Our target was an ArnR1-like winged helix-turn-helix domain-containing protein from Candidatus Bathyarchaeota. Its site was a largely helical patch, faced by the first and third helices of an 80-residue minibinder.

Here is the target: MVNYRDRLDIIADILNVVSREAKKTQIMYQANLSYKVLQRYLTEIIDAALITFQDANQIYLLTGKGHQYLNAYKEYARCSKSMEKRLTDFTTKRKVLENLCPAKPSELQYAK

And here is the starting binder: NNYKGMTKKEIIKAQENEVYSLMDSFIDAYHKYGDDLEIMKKVYEAILKYLEEAGYPEPVYKMGVETANMIFKGVLEDNQ

Every structure and every effect on binding that I describe was a computed estimate, and none was measured.

On the binder's first helix, Y20 lay across target T25, Q26 and Y29, while M23 and D24 met target T25. Further along, binder I27, Y30 and H31 gathered around target Y35. The third helix covered target M28 and Y29 and reached target K36. This design served as the initial running best.

The first candidate, M63G/T67Y/M70I, changed the third helix, where M63 had rested on target Y29, M70 had rested on target M28, and T67 had grazed both. With these mutations installed, the design was predicted to be an inferior binder. It could not be placed reliably on the target. Lost methionine packing or a crowded tyrosine might have been responsible, but the effects could not be separated.

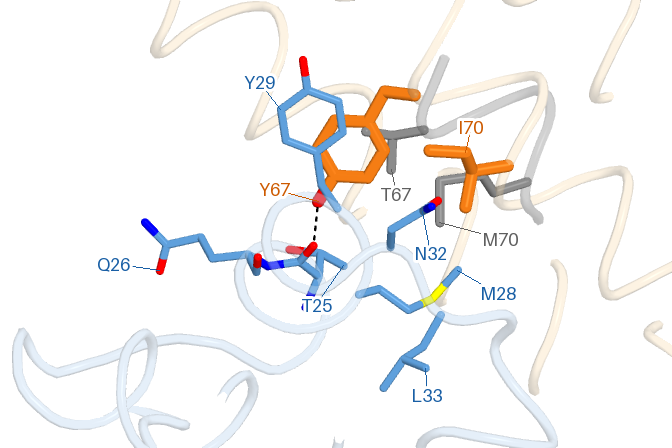
M70I and T67Y are shown near target M28 and Y29, with old side chains in gray, new ones in orange and target residues in blue. In every panel, a dashed line is a polar contact in that particular model; the text goes by what most predictions agree on, which may be fewer bonds.

Next came H31L/E66S/M70V. Binder H31 had leaned on and hydrogen-bonded to target Y35, E66 had hydrogen-bonded to target Y29, and M70 had touched target M28. Owing to these mutations, the modelled complex weakened. No dependable arrangement emerged, perhaps because polar contacts and packing were disturbed together.

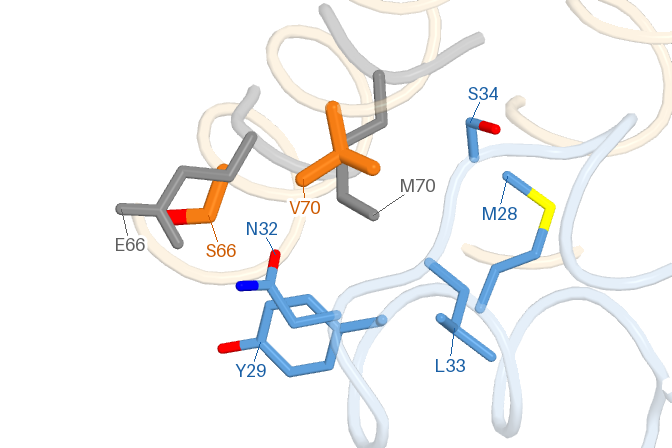
M70V and E66S are shown with target M28, Y29 and N32.

M63K/E66R/I71T replaced the binder's M63 and E66, both beside target Y29, and I71, which lay against target M28. In this variant, the computed association was weaker than in the running best. Its position on the target was uncertain. Added positive charge and a loss of nonpolar surface were both possible causes.

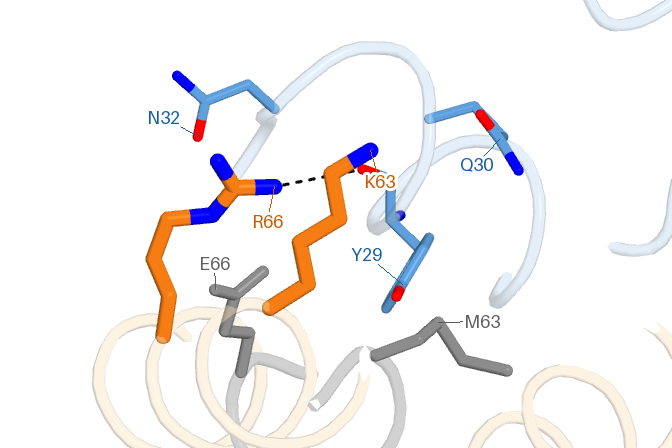
E66R and M63K are shown with target Y29, Q30 and N32.

In Y30M/E66M/T67W, the outgoing Y30 had contacted target Y35, E66 had hydrogen-bonded to target Y29, and T67 had brushed target M28 and Y29. When these mutations were introduced, the predicted complex was weaker. There was no trustworthy geometry to inspect, though the bulky tryptophan and the missing tyrosine ring were both suspects.

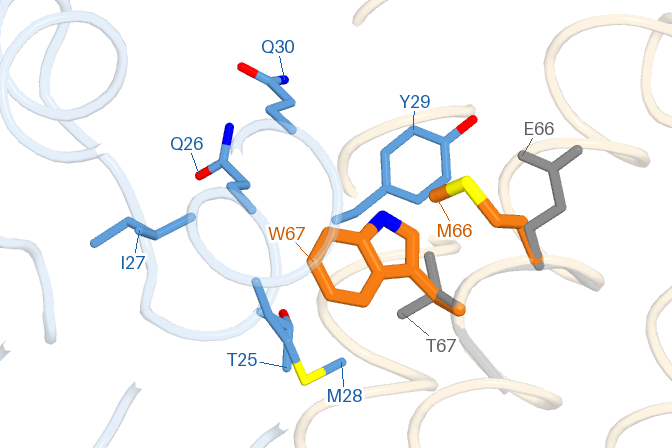
T67W and E66M are overlaid on the earlier design's pose, near target T25, M28 and Y29.

V43T fell in the binder's second helix, where the valine had no lasting contact with the target. The mutation was predicted to be roughly neutral for binding and was not kept. Threonine made no lasting contact either, and its similar shape probably left the helix much as it was.

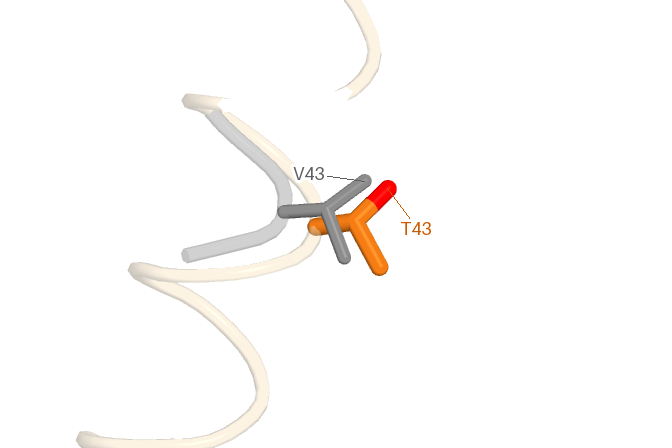
V43T is shown with no target residue close enough to draw.

Y30K then changed just the first-helix tyrosine that sat against target Y35. Seemingly, this variant's affinity was lower than that of the running best, as modelled. The prediction did not settle on a bound arrangement. I would infer that a flexible, charged lysine was a poor substitute for one aromatic ring meeting another.

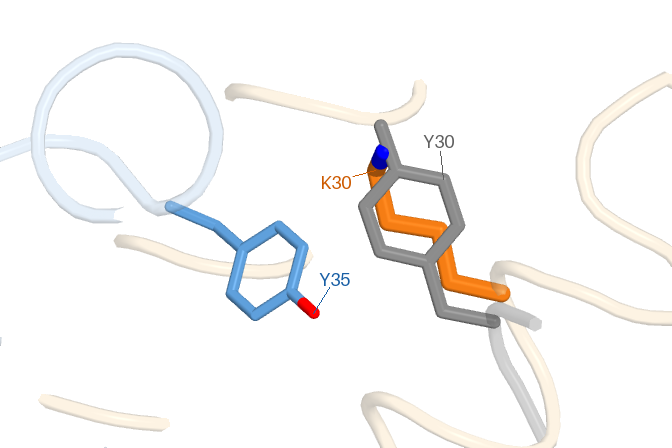
Y30K is shown beside target Y35.

E66K/T67I/D78L, still made on the starting design, altered the third helix. E66 had hydrogen-bonded to target Y29, T67 had skimmed target M28 and Y29, and D78 had formed a salt bridge with target K36. With the trio installed, the design was predicted to be an about equivalent binder, and it was set aside. K66 and I67 both lay against target Y29, and K66 hydrogen-bonded to target N32, while L78 found no steady partner. Binder M70 and E77 picked up target S34 and K36, respectively, but Y20 lost its backbone hydrogen bond to target T25 and H31 its packing against target Y35. Gains and losses may have cancelled.

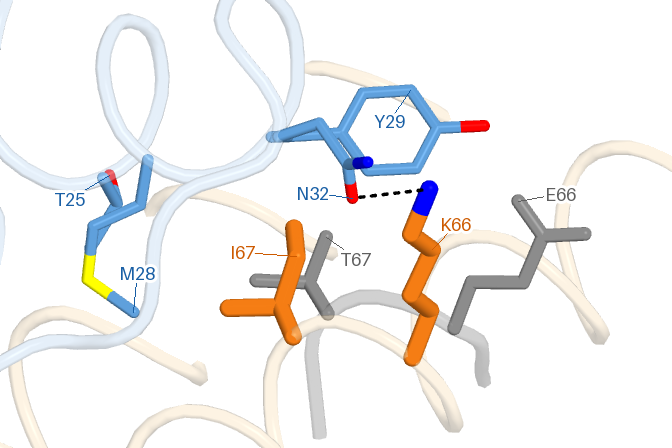
T67I and E66K are shown with target M28, Y29 and N32.

I27L exchanged a first-helix isoleucine, which had touched target Y35, for its isomer. Owing to I27L, the modelled complex strengthened greatly, and this candidate became the running best. Leucine kept target Y35 and also reached target K24 and T25. Notice that the two side chains have the same size, but leucine branches one carbon further from the backbone. That apparently put its nonpolar tip where more of the site could meet it.

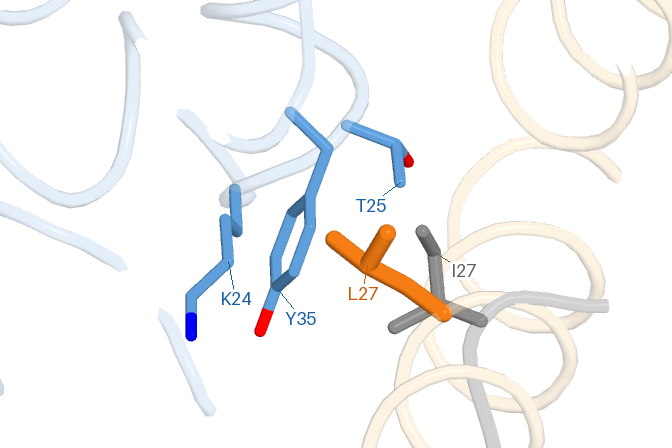
I27L is shown among target K24, T25 and Y35.

On that background, T67W replaced the third-helix threonine that only skimmed target T25, M28 and Y29. In the T67W variant, the predicted hold on the target was far weaker than in the running best. The binder no longer had a credible placement, which suggested that the space here was much too small for tryptophan's double ring.

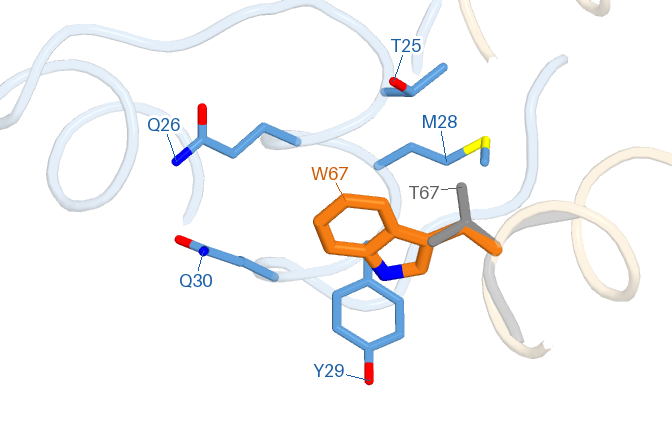
T67W is overlaid on the earlier design's pose, near target T25, M28 and Y29.

T67V changed the same threonine, with its faint contacts to target T25, M28 and Y29. When T67V was introduced, the computed complex was tighter, so it joined I27L in the running best. Valine settled against target Y29. It has nearly the shape of threonine, with a methyl in place of the hydroxyl, and probably offered the ring a nonpolar surface without crowding it.

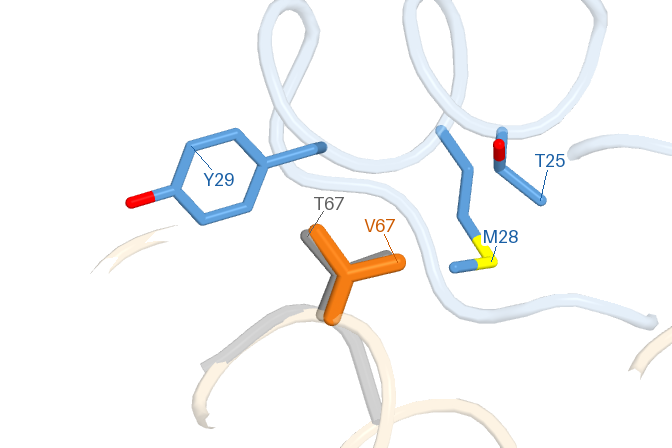
T67V is shown with target T25, M28 and Y29.

N69D also sat on the third helix, at an asparagine with no consistent target partner. It was computed to be about neutral for binding and was not carried forward. The aspartate likewise stayed out of the interface, so its charge presumably mattered little.

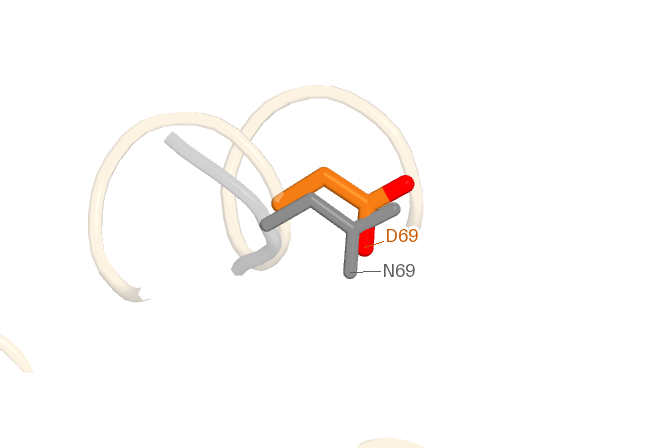
N69D is shown with no target residue near enough to appear.

L27I put isoleucine back where the binder's leucine had contacted target K24, T25 and Y35. This variant's predicted affinity appeared lower than that of the running best, so leucine stayed. Isoleucine again reached only target Y35, supporting the idea that the position of the branch mattered.

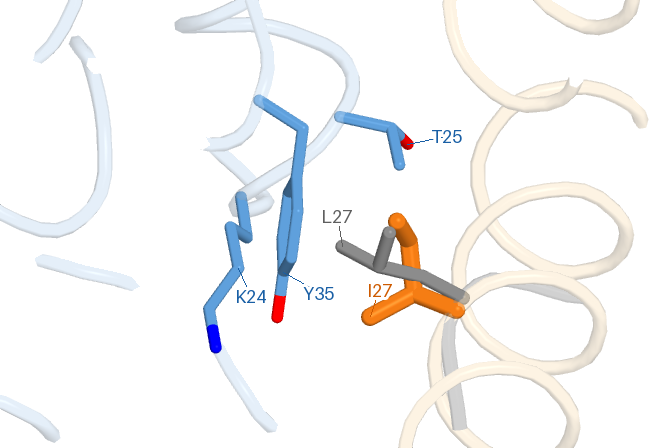
L27I is shown among target K24, T25 and Y35.

Y20R/L27R/D78N spanned the interface. Binder Y20 had covered target K23, T25, Q26 and Y29, L27 had nestled among target K24, T25 and Y35, and D78 had paired with target K36. With these mutations installed, the design was predicted to be a far inferior binder. No reliable complex emerged. Arginines near the target's lysines could have brought repulsion as well as poorer packing, and asparagine cannot form a salt bridge, but no single mutation could be blamed.

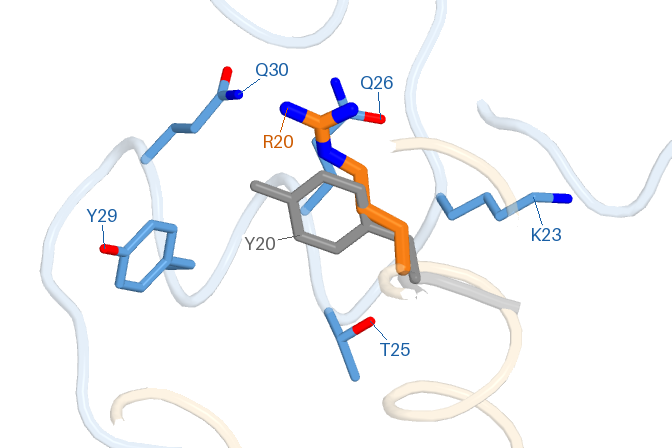
Y20R is overlaid on the earlier design's pose, near target K23, T25, Q26 and Y29.

Y20L changed that tyrosine alone. Besides covering target K23, T25, Q26 and Y29, it had made a backbone hydrogen bond to target T25. Owing to Y20L, the modelled complex weakened sharply. The binder's placement became uncertain, suggesting that nonpolar character was not enough and that this position needed tyrosine's broad ring or its reach.

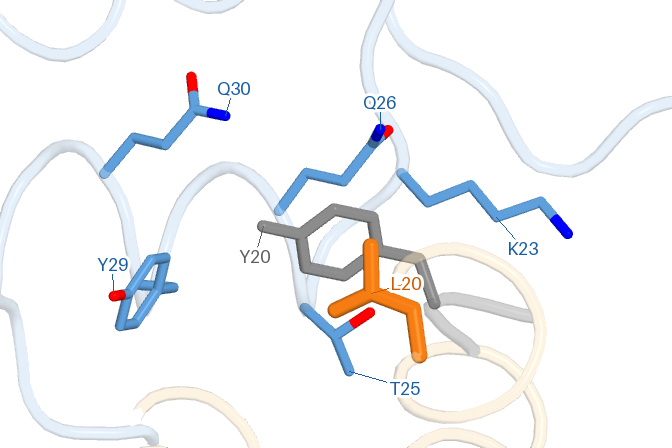
Y20L is shown with target K23, T25, Q26, Y29 and Q30.

M63V shortened the third-helix methionine that rested on target Y29. In the M63V variant, predicted binding was about as strong as in the running best, and methionine was retained. Valine still touched target Y29, so a smaller nonpolar side chain seemed sufficient.

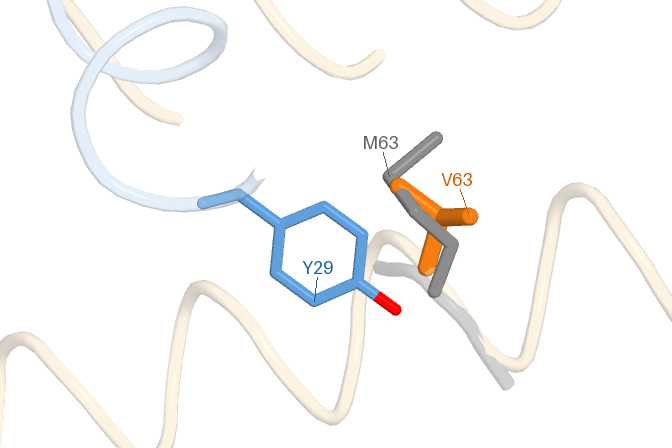
M63V is shown beside target Y29.

I11T/H31E/V43T involved the first and second helices. Neither I11 nor V43 had engaged the target steadily, and H31 by now only grazed target Y35. When these mutations were introduced, the computed complex was tighter, and all three entered the running best. E31 formed a salt bridge with target K24, and it both hydrogen-bonded to and pressed against target Y35. The threonines stayed clear of the target. The glutamate's contacts offered a plausible explanation, especially as V43T had earlier been neutral, but H31E was never tested alone.

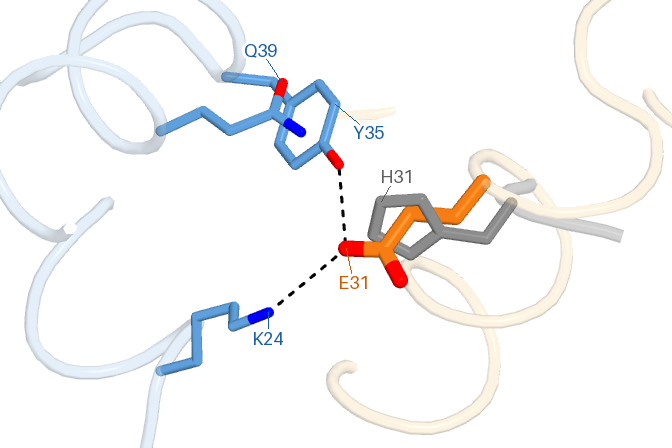
H31E is shown with target K24, Y35 and Q39.

E31D shortened that glutamate, the partner of target K24 and Y35, by one carbon. It was predicted to be essentially neutral for binding, and glutamate stayed. Aspartate lost the salt bridge, kept its hold on target Y35 and hydrogen-bonded to target Q39. Elsewhere, binder D24 gained a backbone hydrogen bond to target T25 and M70 reached target N32 and L33, while Y20 lost target K23 and its own backbone bond to target T25. The salt bridge therefore seemed replaceable by other contacts.

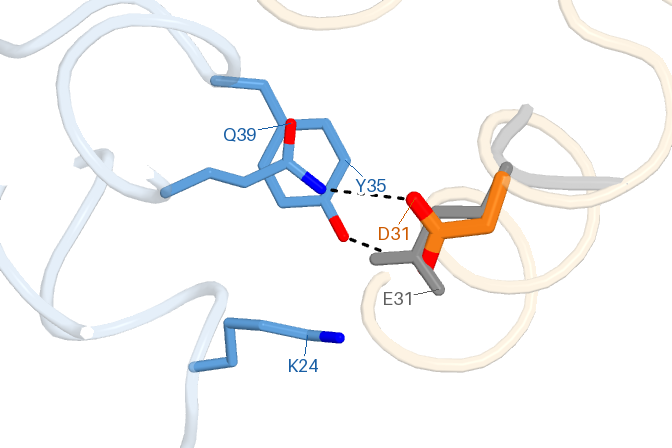
E31D is shown with target K24, Y35 and Q39.

M70Q placed a polar amide on the third helix, where methionine had lain across target M28 and Y29. The variant's computed affinity appeared lower than that of the running best, so it was dropped. Glutamine kept target M28 and hydrogen-bonded to the backbone of target L33, but lost target Y29. Backbone hydrogen bonding to target T25 also shifted from binder Y20 to M23 and D24. The new polar bonds apparently did not repay the lost nonpolar packing.

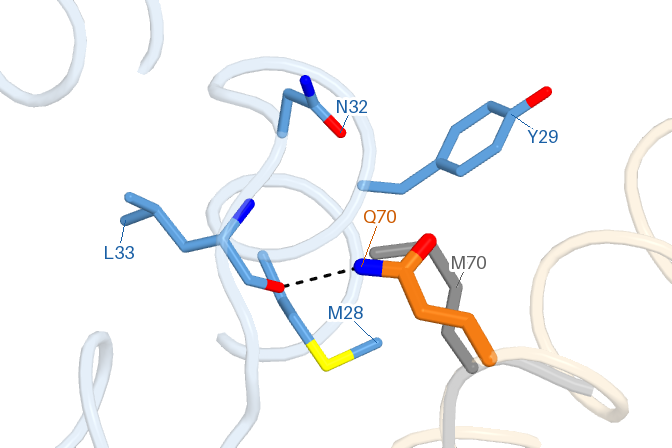
M70Q is shown with target M28, Y29, N32 and L33.

The best design overall thus carried I11T/I27L/H31E/V43T/T67V. It was predicted to bind far better than the start, and its interface was modelled with confidence.

Here is its sequence: NNYKGMTKKETIKAQENEVYSLMDSFLDAYEKYGDDLEIMKKTYEAILKYLEEAGYPEPVYKMGVEVANMIFKGVLEDNQ

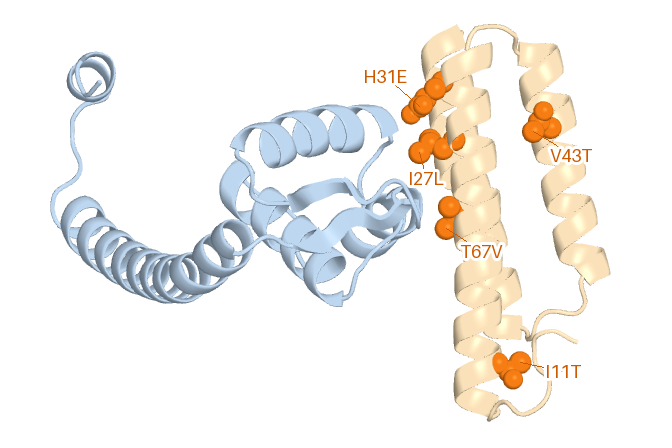
The whole final complex is shown with the target in pale blue, the binder in pale orange and the side chains that differ from the start as orange spheres.

So what did this target want from a binder? On the first helix, the predictions favored tyrosine at 20, spread over target K23, T25, Q26 and Y29, and leucine at 27, fitted among target K24, T25 and Y35. They preferred tyrosine to lysine at 30, and accepted either acidic residue at 31, hydrogen-bonded to target Y35. Binder M23 and D24 held target T25 but were never varied.

On the third helix, they favored nonpolar cover for target M28 and Y29: methionine or valine at 63, a compact valine at 67 and methionine at 70. Binder E66, I71 and D78 kept their contacts with target Y29, M28 and K36, respectively, though their individual worth was never isolated.

The choices to avoid, by these predictions, were leucine at 20, isoleucine at 27, lysine at 30, great bulk at 67 and a polar amide at 70. The clearest modelled gains came from keeping a side chain's size while adjusting its shape or polarity to suit the surface it faced.